Q: The target is a fimbria/pilus outer membrane usher protein from Salmonella enterica, possibly just one domain of it. The binder is a nanobody, numbered here sequentially along its chain.
Target sequence: RLNDTIAIINAPYLEGAAVQGRPYLRTNAKGYAVFEALTPYRQNFISLDVSESESDVALLGNRKVTVPYRGAVVLVDFETETSKPFYFLARRADCEP
Starting nanobody: QVQLVESGGGLVQAGGSLRLSCAASGYTSGLVLMGWYRQAPGKERELVAGIIPEDGTTYYADSVKGRFTISRDNAKNTVYLQMNSLKPEDTAVYYCAALSRYSGNDLYWGQGTQVTVSS

The predicted pose of the binder on its target:
Amino acid sequence: RLNDTIAIINAPYLEGAAVQGRPYLRTNAKGYAVFEALTPYRQNFISLDVSESESDVALLGNRKVTVPYRGAVVLVDFETETSKPFYFLARRADCEP
Amino acid sequence: QVQLVESGGGLVQAGGSLRLSCAASGYTSGLVLMGWYRQAPGKERELVAGIIPEDGTTYYADSVKGRFTISRDNAKNTVYLQMNSLKPEDTAVYYCAALSRYSGNDLYWGQGTQVTVSS
């Protein structure tokens, strides 16, 4: 019964972020994790810690809130920004060179 | 608007197996979870297993780990629950459920299929 209310975490493409300071629970390559310890009917502040992440994807806000009912599965979306060079290539082709 | 169609329930002897199927249709591109809940008489509905269609990440309730396996066929927008080593306490109505990023955290629900495990 303790695991009946869960969050699906999505921080797009941010790999390795620790959920709620749990070093064993980290976002995967597509930025998903499953957090099984929401408290039903209460505010749950969900945070991601990127200090040990080697990803080059930036997290634009590291805390979200949800108030789930018992047995819920809720999506908790975090905003991310990639700095991968593909947009540098598009920018270079765009106007100047 | 997602519709879920379940199949595969029935009566089985303890120790037996069943496979449930759930096909999703409609606006399925936003689905972030498909899975199964169950509800036994007089009990609260509980999440049994789930899968994230995009990457195949799975979740299992402790009561079914090692006995149940959830899998997906993304081309058919279908998930399967293989239930092995069934016990009388697995008796319940099993509901397919899906979460869409576009539905404000409300789940879509199937109609339910009865699973009865006799000893």
All structures and binding outcomes discussed here are computed by a prediction model; no assay has measured them. Trial 1 is E54L in CDR2, which replaces an acidic side chain with a greasy one. What does it do?

A: It is predicted to weaken binding greatly, so the starting design stays the best design so far. The binder's Glu54 packs against the target's Lys30 and Tyr32, hydrogen-bonds to Tyr32, and bonds to Lys30 through its own backbone. With Leu54, the model finds no reliable placement at the interface. A likely reason is that leucine's side chain can neither hydrogen-bond to Tyr32 nor offer a negative charge near Lys30.

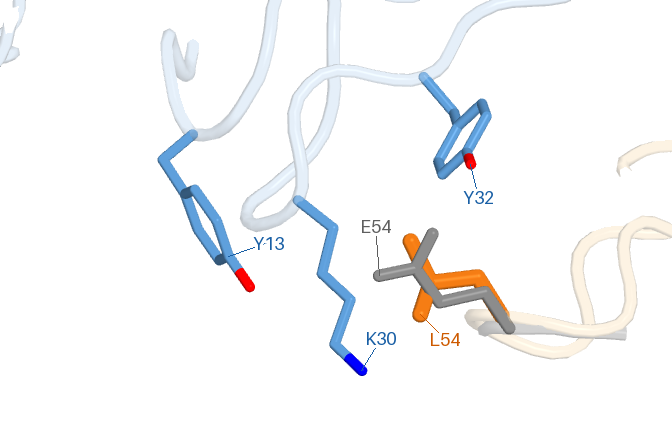
Close-up of E54L laid onto the earlier design's pose, with the old side chain in gray, the new one in orange and the target's Tyr13, Lys30 and Tyr32 in blue. Only one of the repeated predictions is pictured each time, with dashes for its possible hydrogen bonds; a bond that most other predictions lack is treated as absent in the text.

Q: Trial 2 is D55M, one position along in CDR2. How does methionine compare with aspartate there?

A: Predicted binding is reduced, and the mutation is not kept. Asp55 hydrogen-bonds to the target's Asn28. Met55 lies against Tyr32 instead, but other contacts disappear: the binder's Ile52 no longer packs on Tyr32, Thr57 loses its hydrogen bond to Asn28, and Asp62 loses the one to Asn3. The new hydrophobic contact probably doesn't make up for these losses.

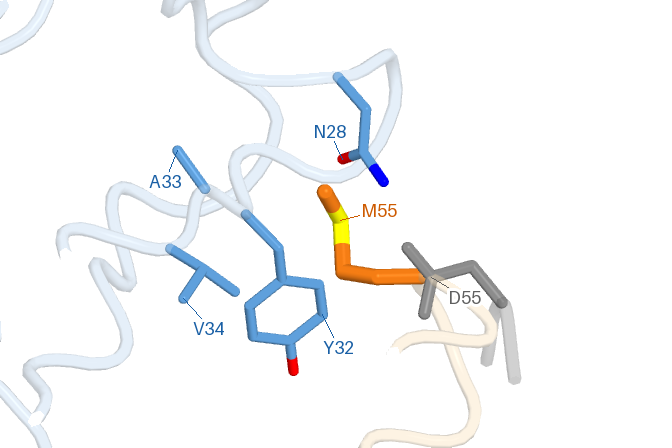
Close-up of D55M, with the old binder laid onto the new pose and the target's Asn28, Tyr32, Ala33 and Val34 drawn.

Q: Trial 3 moves to CDR3 with L99W, putting a large aromatic ring where a leucine was. What follows?

A: Predicted binding is much weaker, and Leu99 stays. In the best design so far it packs on the target's Val73 and Leu75, a hydrophobic stretch of strand. The model can't settle on a dependable arrangement for Trp99. Tryptophan is far bulkier than leucine, so lack of room is a reasonable inference.

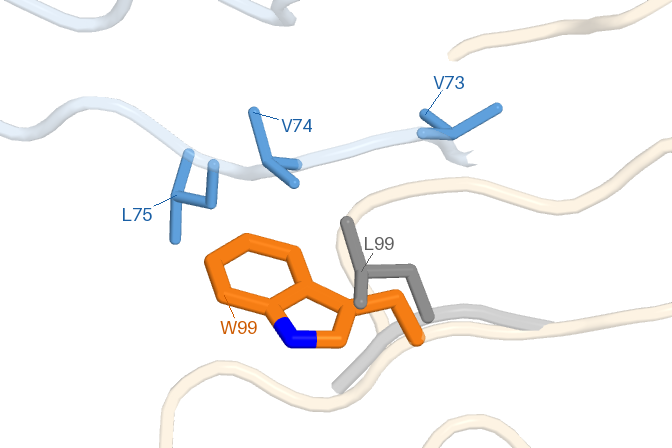
Close-up of L99W laid onto the earlier design's pose, with the target's Val73, Val74 and Leu75 drawn.

Q: Trial 4 is S100P, the next residue in CDR3. Does proline change anything?

A: It is predicted to bind worse, so Ser100 remains. Neither residue keeps a lasting contact with the target. Around it, the binder's Val32 and Leu33 gain packing on Ile8 and Arg101 gains a hydrogen bond to Tyr32, while Glu54 loses its backbone bond to Lys30. That mixed tally doesn't explain the drop. Proline does restrict the backbone, which may disturb the loop.

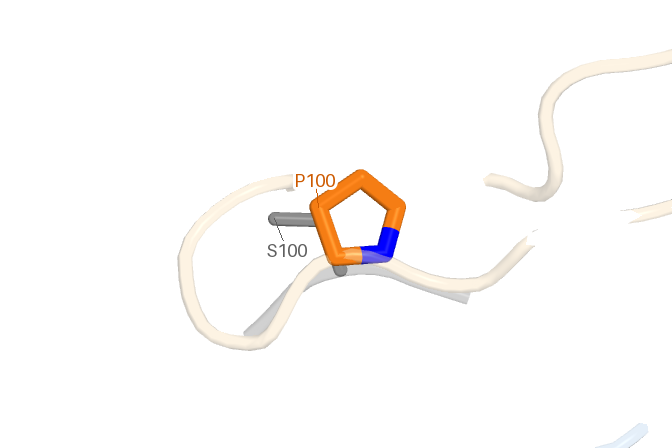
Close-up of S100P, where no target residue is close enough to be drawn.

Q: Trial 5 returns to position 55 with D55N, a swap that keeps the size but removes the charge. What is the outcome?

A: It is predicted to be very harmful, and Asp55 stays. Aspartate's hydrogen bond to the target's Asn28 gives way to a model with no trustworthy position for Asn55. Asparagine can also hydrogen-bond, so the contacts leave the size of this drop unexplained.

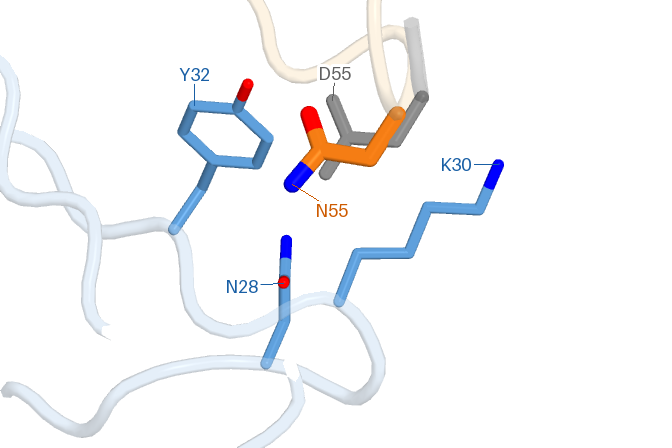
Close-up of D55N laid onto the earlier design's pose, with the target's Asn28, Lys30 and Tyr32 drawn.

Q: Trial 6 is D55V, at the same position, with a small hydrophobic side chain. How does it fare?

A: Predicted binding is improved, and D55V is carried forward into the best design so far. The hydrogen bond to Asn28 goes, and Val55 packs on the target's Lys30 and Tyr32 instead. Glu54's backbone bond to Lys30 is lost as well. The inference is that a compact hydrophobic side chain suits the face of Tyr32 and the carbon chain of Lys30 well enough to outweigh both losses. Met55 also touched Tyr32, but its model lost more contacts elsewhere.

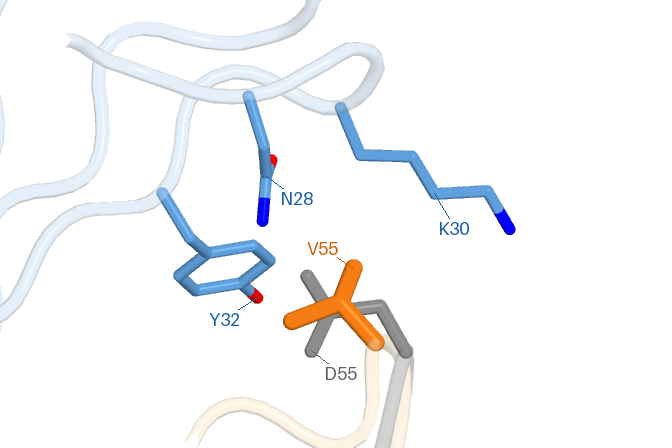
Close-up of D55V, with the target's Asn28, Lys30 and Tyr32 drawn.

Q: Trial 7 is I52L in CDR2, exchanging one hydrophobic side chain for another of the same size. Does the branching matter?

A: Apparently so: this mutation is predicted to weaken binding greatly, and Ile52 is retained. Both residues pack on the target's Ile8 and Tyr32. Nearby, the binder's Leu33 gains contact with Ile8 and Glu54 loses its packing on Tyr32. These small shifts don't account for so large a fall. The difference in side-chain shape may matter, but the contacts can't confirm it.

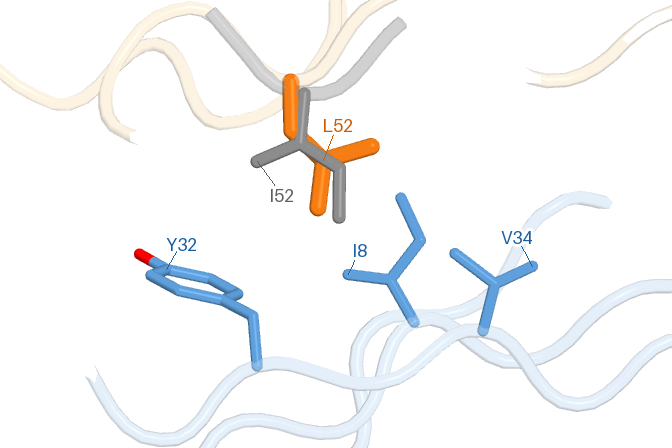
Close-up of I52L, with the target's Ile8, Tyr32 and Val34 drawn.

Q: Trial 8 is E54Y, testing an aromatic side chain at position 54. What does the model say?

A: Predicted binding is far weaker, so Glu54 stays. In the best design so far, Glu54 forms a salt bridge with the target's Lys30, packs on Lys30 and Tyr32, and hydrogen-bonds to Tyr32. Tyr54 has no well-defined pose. Tyrosine can hydrogen-bond, but it is neutral and can't replace the salt bridge, which is a plausible cause.

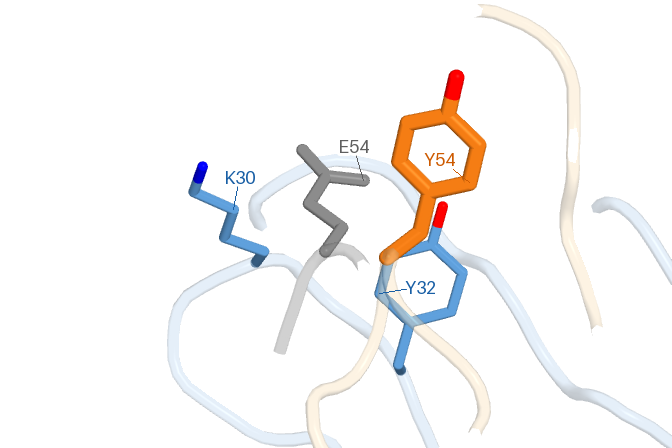
Close-up of E54Y laid onto the earlier design's pose, with the target's Lys30 and Tyr32 drawn.

Q: Trial 9 is E54R, which reverses the charge at that same position. What happens?

A: It is predicted to bind much worse and is not carried forward. Glu54's salt bridge and its contacts with Tyr32 have no dependable replacement in the model. Arginine is positive, like the target's Lys30, so repulsion where there was attraction is the likely problem.

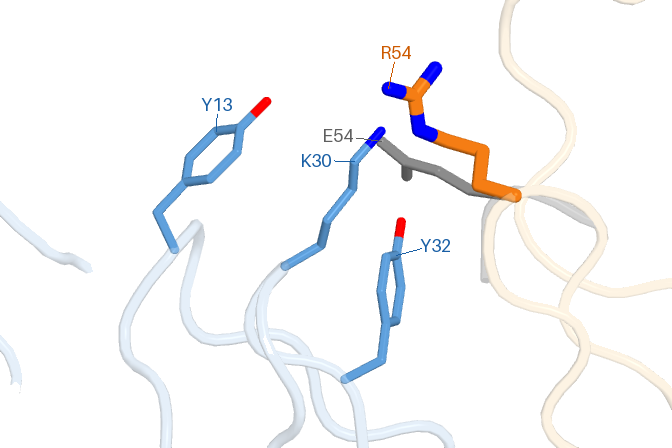
Close-up of E54R laid onto the earlier design's pose, with the target's Tyr13, Lys30 and Tyr32 drawn.

Q: Trial 10 is I52H, putting a polar ring at position 52. Is it tolerated?

A: No, it is predicted to be strongly harmful, and Ile52 remains. Isoleucine packs on the target's Ile8 and Tyr32, whereas His52 gets no clear placement. Histidine is more polar, so it probably suits a neighbor like Ile8 less well.

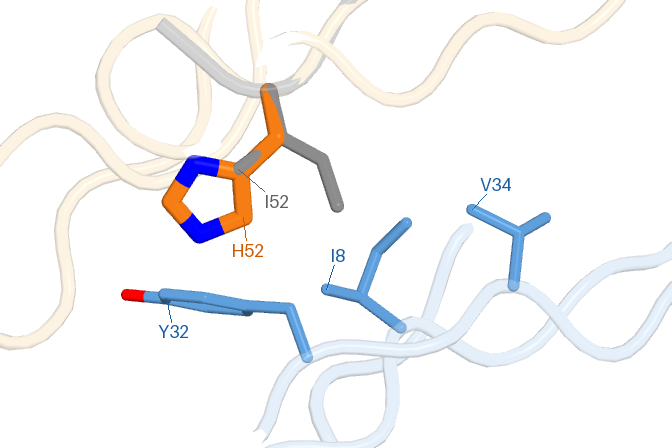
Close-up of I52H laid onto the earlier design's pose, with the target's Ile8, Tyr32 and Val34 drawn.

Q: Trial 11 is R101P in CDR3, trading a long charged side chain for a rigid, uncharged one. What is the effect?

A: Predicted binding is greatly reduced, and Arg101 is kept. It hydrogen-bonds to the target's Asn10, packs on Leu75 and forms a salt bridge with Asp77. Pro101 has no settled position in the model. Proline has neither the charge nor the reach for those contacts, which probably explains much of the loss.

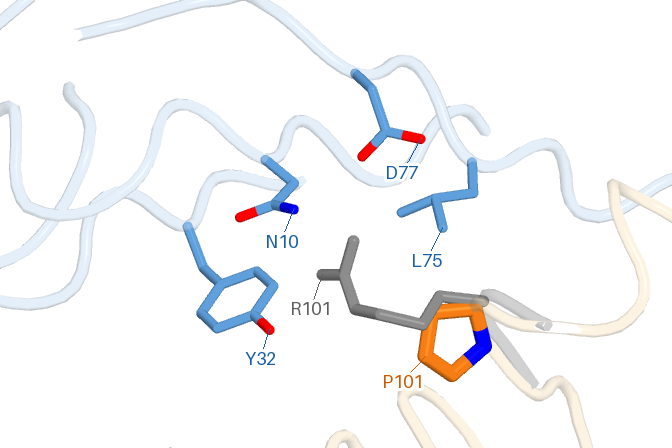
Close-up of R101P, with the target's Asn10, Tyr32, Leu75 and Asp77 drawn.

Q: Trial 12 is Y59A, cutting a CDR2 tyrosine down to a methyl group. How much does that side chain contribute?

A: A great deal, by this prediction: binding is expected to be far weaker, and Tyr59 stays. Its side chain hydrogen-bonds to the backbone of the target's Asn3 and packs on Ile6 and Glu36. Ala59 is too small to do either job, a fair explanation for why the model no longer places it with assurance.

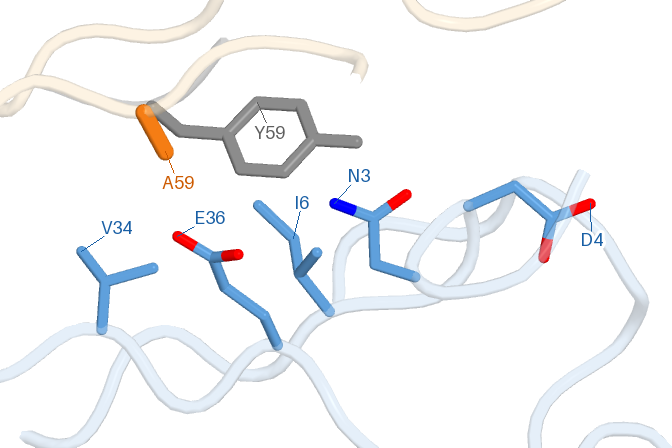
Close-up of Y59A laid onto the earlier design's pose, with the target's Asn3, Asp4, Ile6, Val34 and Glu36 drawn.

Q: Trial 13 is L99V, this time making the side chain at position 99 slightly smaller. Does it hold?

A: It doesn't: the mutation is predicted to weaken binding greatly, and Leu99 is kept. Leucine now packs on the target's Val73, Val74 and Leu75, while Val99 has no firm pose. Valine is also hydrophobic, so its shorter side chain may simply fill the space less well.

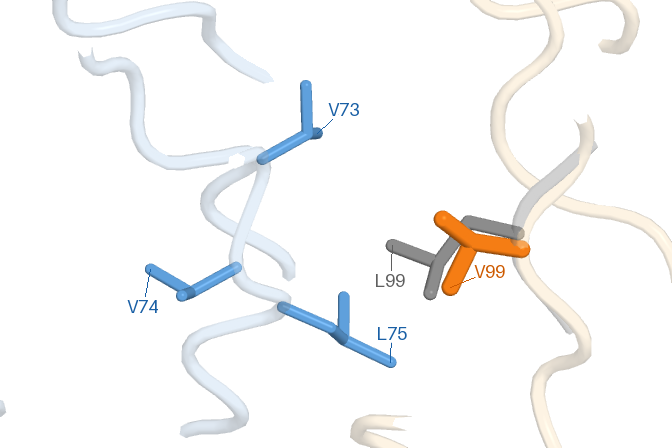
Close-up of L99V laid onto the earlier design's pose, with the target's Val73, Val74 and Leu75 drawn.

Q: Trial 14 is T57I in CDR2, replacing a hydroxyl-bearing side chain with a larger hydrophobic one. What is the result?

A: Predicted binding is stronger, and T57I joins D55V in the best design so far. Thr57 hydrogen-bonds to the target's Asn28. Ile57 gives that up and packs on Tyr32 and Val34. The gain suggests that hydrophobic contact is worth more here than that one hydrogen bond.

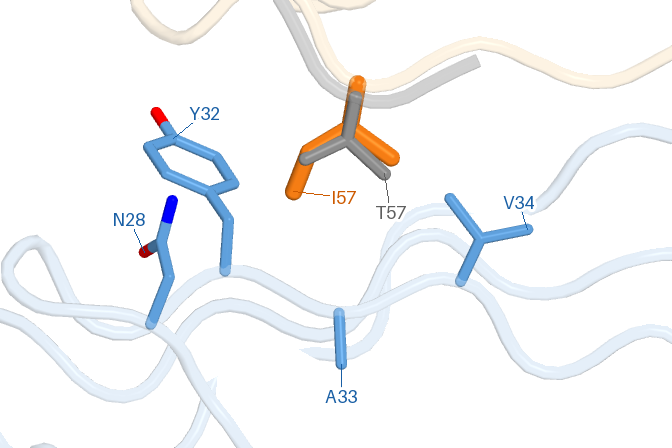
Close-up of T57I, with the target's Asn28, Tyr32, Ala33 and Val34 drawn.

Q: Trial 15 is E54D, which keeps the negative charge on a shorter side chain. Is charge enough?

A: Not fully: it is predicted to bind worse, though the drop is smaller than with leucine, tyrosine or arginine. Glu54 stays. Asp54 still packs on the target's Lys30 and keeps the salt bridge, but loses both the packing on Tyr32 and the hydrogen bond to it. Aspartate's shorter reach is the probable reason.

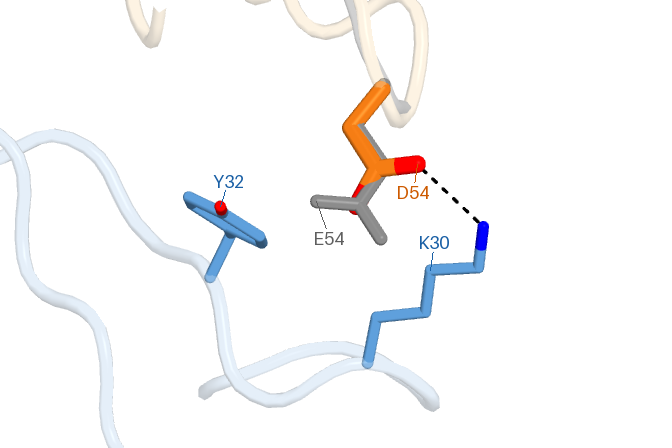
Close-up of E54D, with the target's Lys30 and Tyr32 drawn.

Q: Trial 16 is L33F in CDR1, putting an aromatic ring in place of leucine. What changes?

A: Predicted binding is greatly improved, and L33F is carried forward. Leu33 packs on the target's Val73 alone; Phe33 packs on both Ile8 and Val73. Elsewhere, the binder's Ile52 gains contact with Val34 and Leu99 with Val74, while Arg101 loses its packing on Leu75. The larger hydrophobic ring probably helps by covering more of this greasy surface.

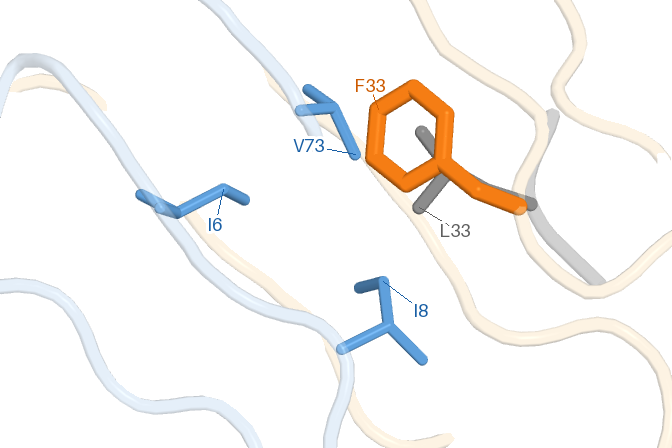
Close-up of L33F, with the target's Ile6, Ile8 and Val73 drawn.

Q: Trial 17 is I57L, a second hydrophobic option at position 57. Does it differ from isoleucine?

A: Predicted binding is essentially unchanged, so Ile57 stays in the best design so far. Both side chains pack on the target's Tyr32 and Val34. Leu57 adds Ala33, while the binder's Ile52 loses Val34. These changes may roughly cancel out.

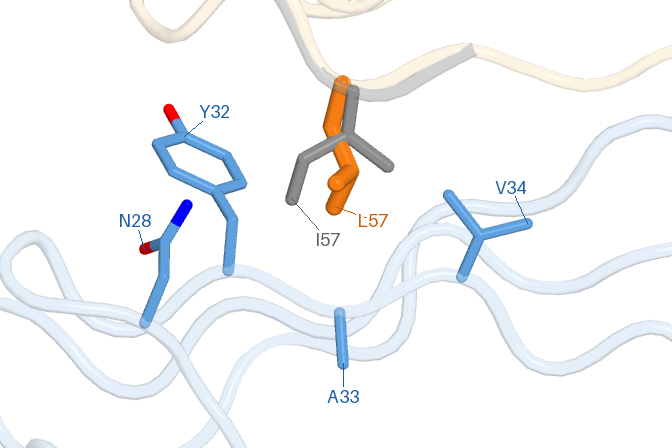
Close-up of I57L, with the target's Asn28, Tyr32, Ala33 and Val34 drawn.

Q: Trial 18 is L99Y, a ring with a hydroxyl at position 99. How does it do?

A: Predicted binding is much weaker, and Leu99 remains. Leucine's packing on the target's Val73, Val74 and Leu75 shrinks to Leu75 alone. The binder's Leu47 loses Val73, and Arg101 loses its hydrogen bonds to Asn10 and Tyr32, though it regains packing on Leu75. Tyrosine is bulkier and more polar than leucine, so it probably fits this hydrophobic patch poorly.

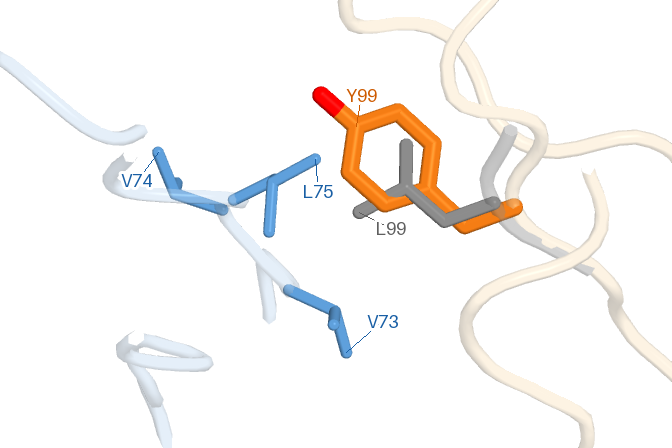
Close-up of L99Y, with the target's Val73, Val74 and Leu75 drawn.

Q: Which design is the overall best?

A: It is the one carrying D55V, T57I and L33F, and its predicted binding is far stronger than the starting design's.
Final nanobody: QVQLVESGGGLVQAGGSLRLSCAASGYTSGLVFMGWYRQAPGKERELVAGIIPEVGITYYADSVKGRFTISRDNAKNTVYLQMNSLKPEDTAVYYCAALSRYSGNDLYWGQGTQVTVSS

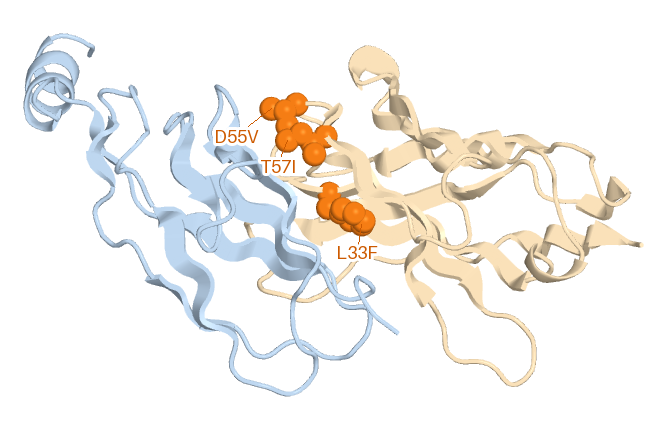
The whole final complex, with the target in pale blue, the binder in pale orange and the side chains that differ from the start as orange spheres.

Q: What does this target want from a binder?

A: The predictions favor hydrophobic side chains against the target's strands, held in place by a few well-aimed polar contacts. At position 33, phenylalanine is favored over leucine, reaching Ile8 and Val73. Position 99 favors leucine: valine, tyrosine and tryptophan all do much worse beside Val73, Val74 and Leu75. Position 52 favors isoleucine over leucine or histidine, although the contacts don't explain leucine's failure.

Around Tyr32, valine is favored at 55, where methionine and asparagine both fall short of the original aspartate. At 57, isoleucine and leucine are predicted to serve about equally well, and isoleucine beats threonine.

The polar contacts call for more exact matches. Position 54 needs a negative charge for Lys30 and enough length to reach Tyr32, so glutamate is favored over aspartate, and neutral or positive replacements are best avoided. Arg101 pairs with Asp77 and hydrogen-bonds to Asn10 and Tyr32; proline there is predicted to be very harmful. Tyr59 holds the edge near Asn3, Ile6 and Glu36, and cutting it back to alanine is strongly disfavored. Proline at 100 is also disfavored, for reasons the contacts leave open. Tyr37, Leu47 and Asn105 touch the target too, but no trial changes them, so how much they matter remains untested.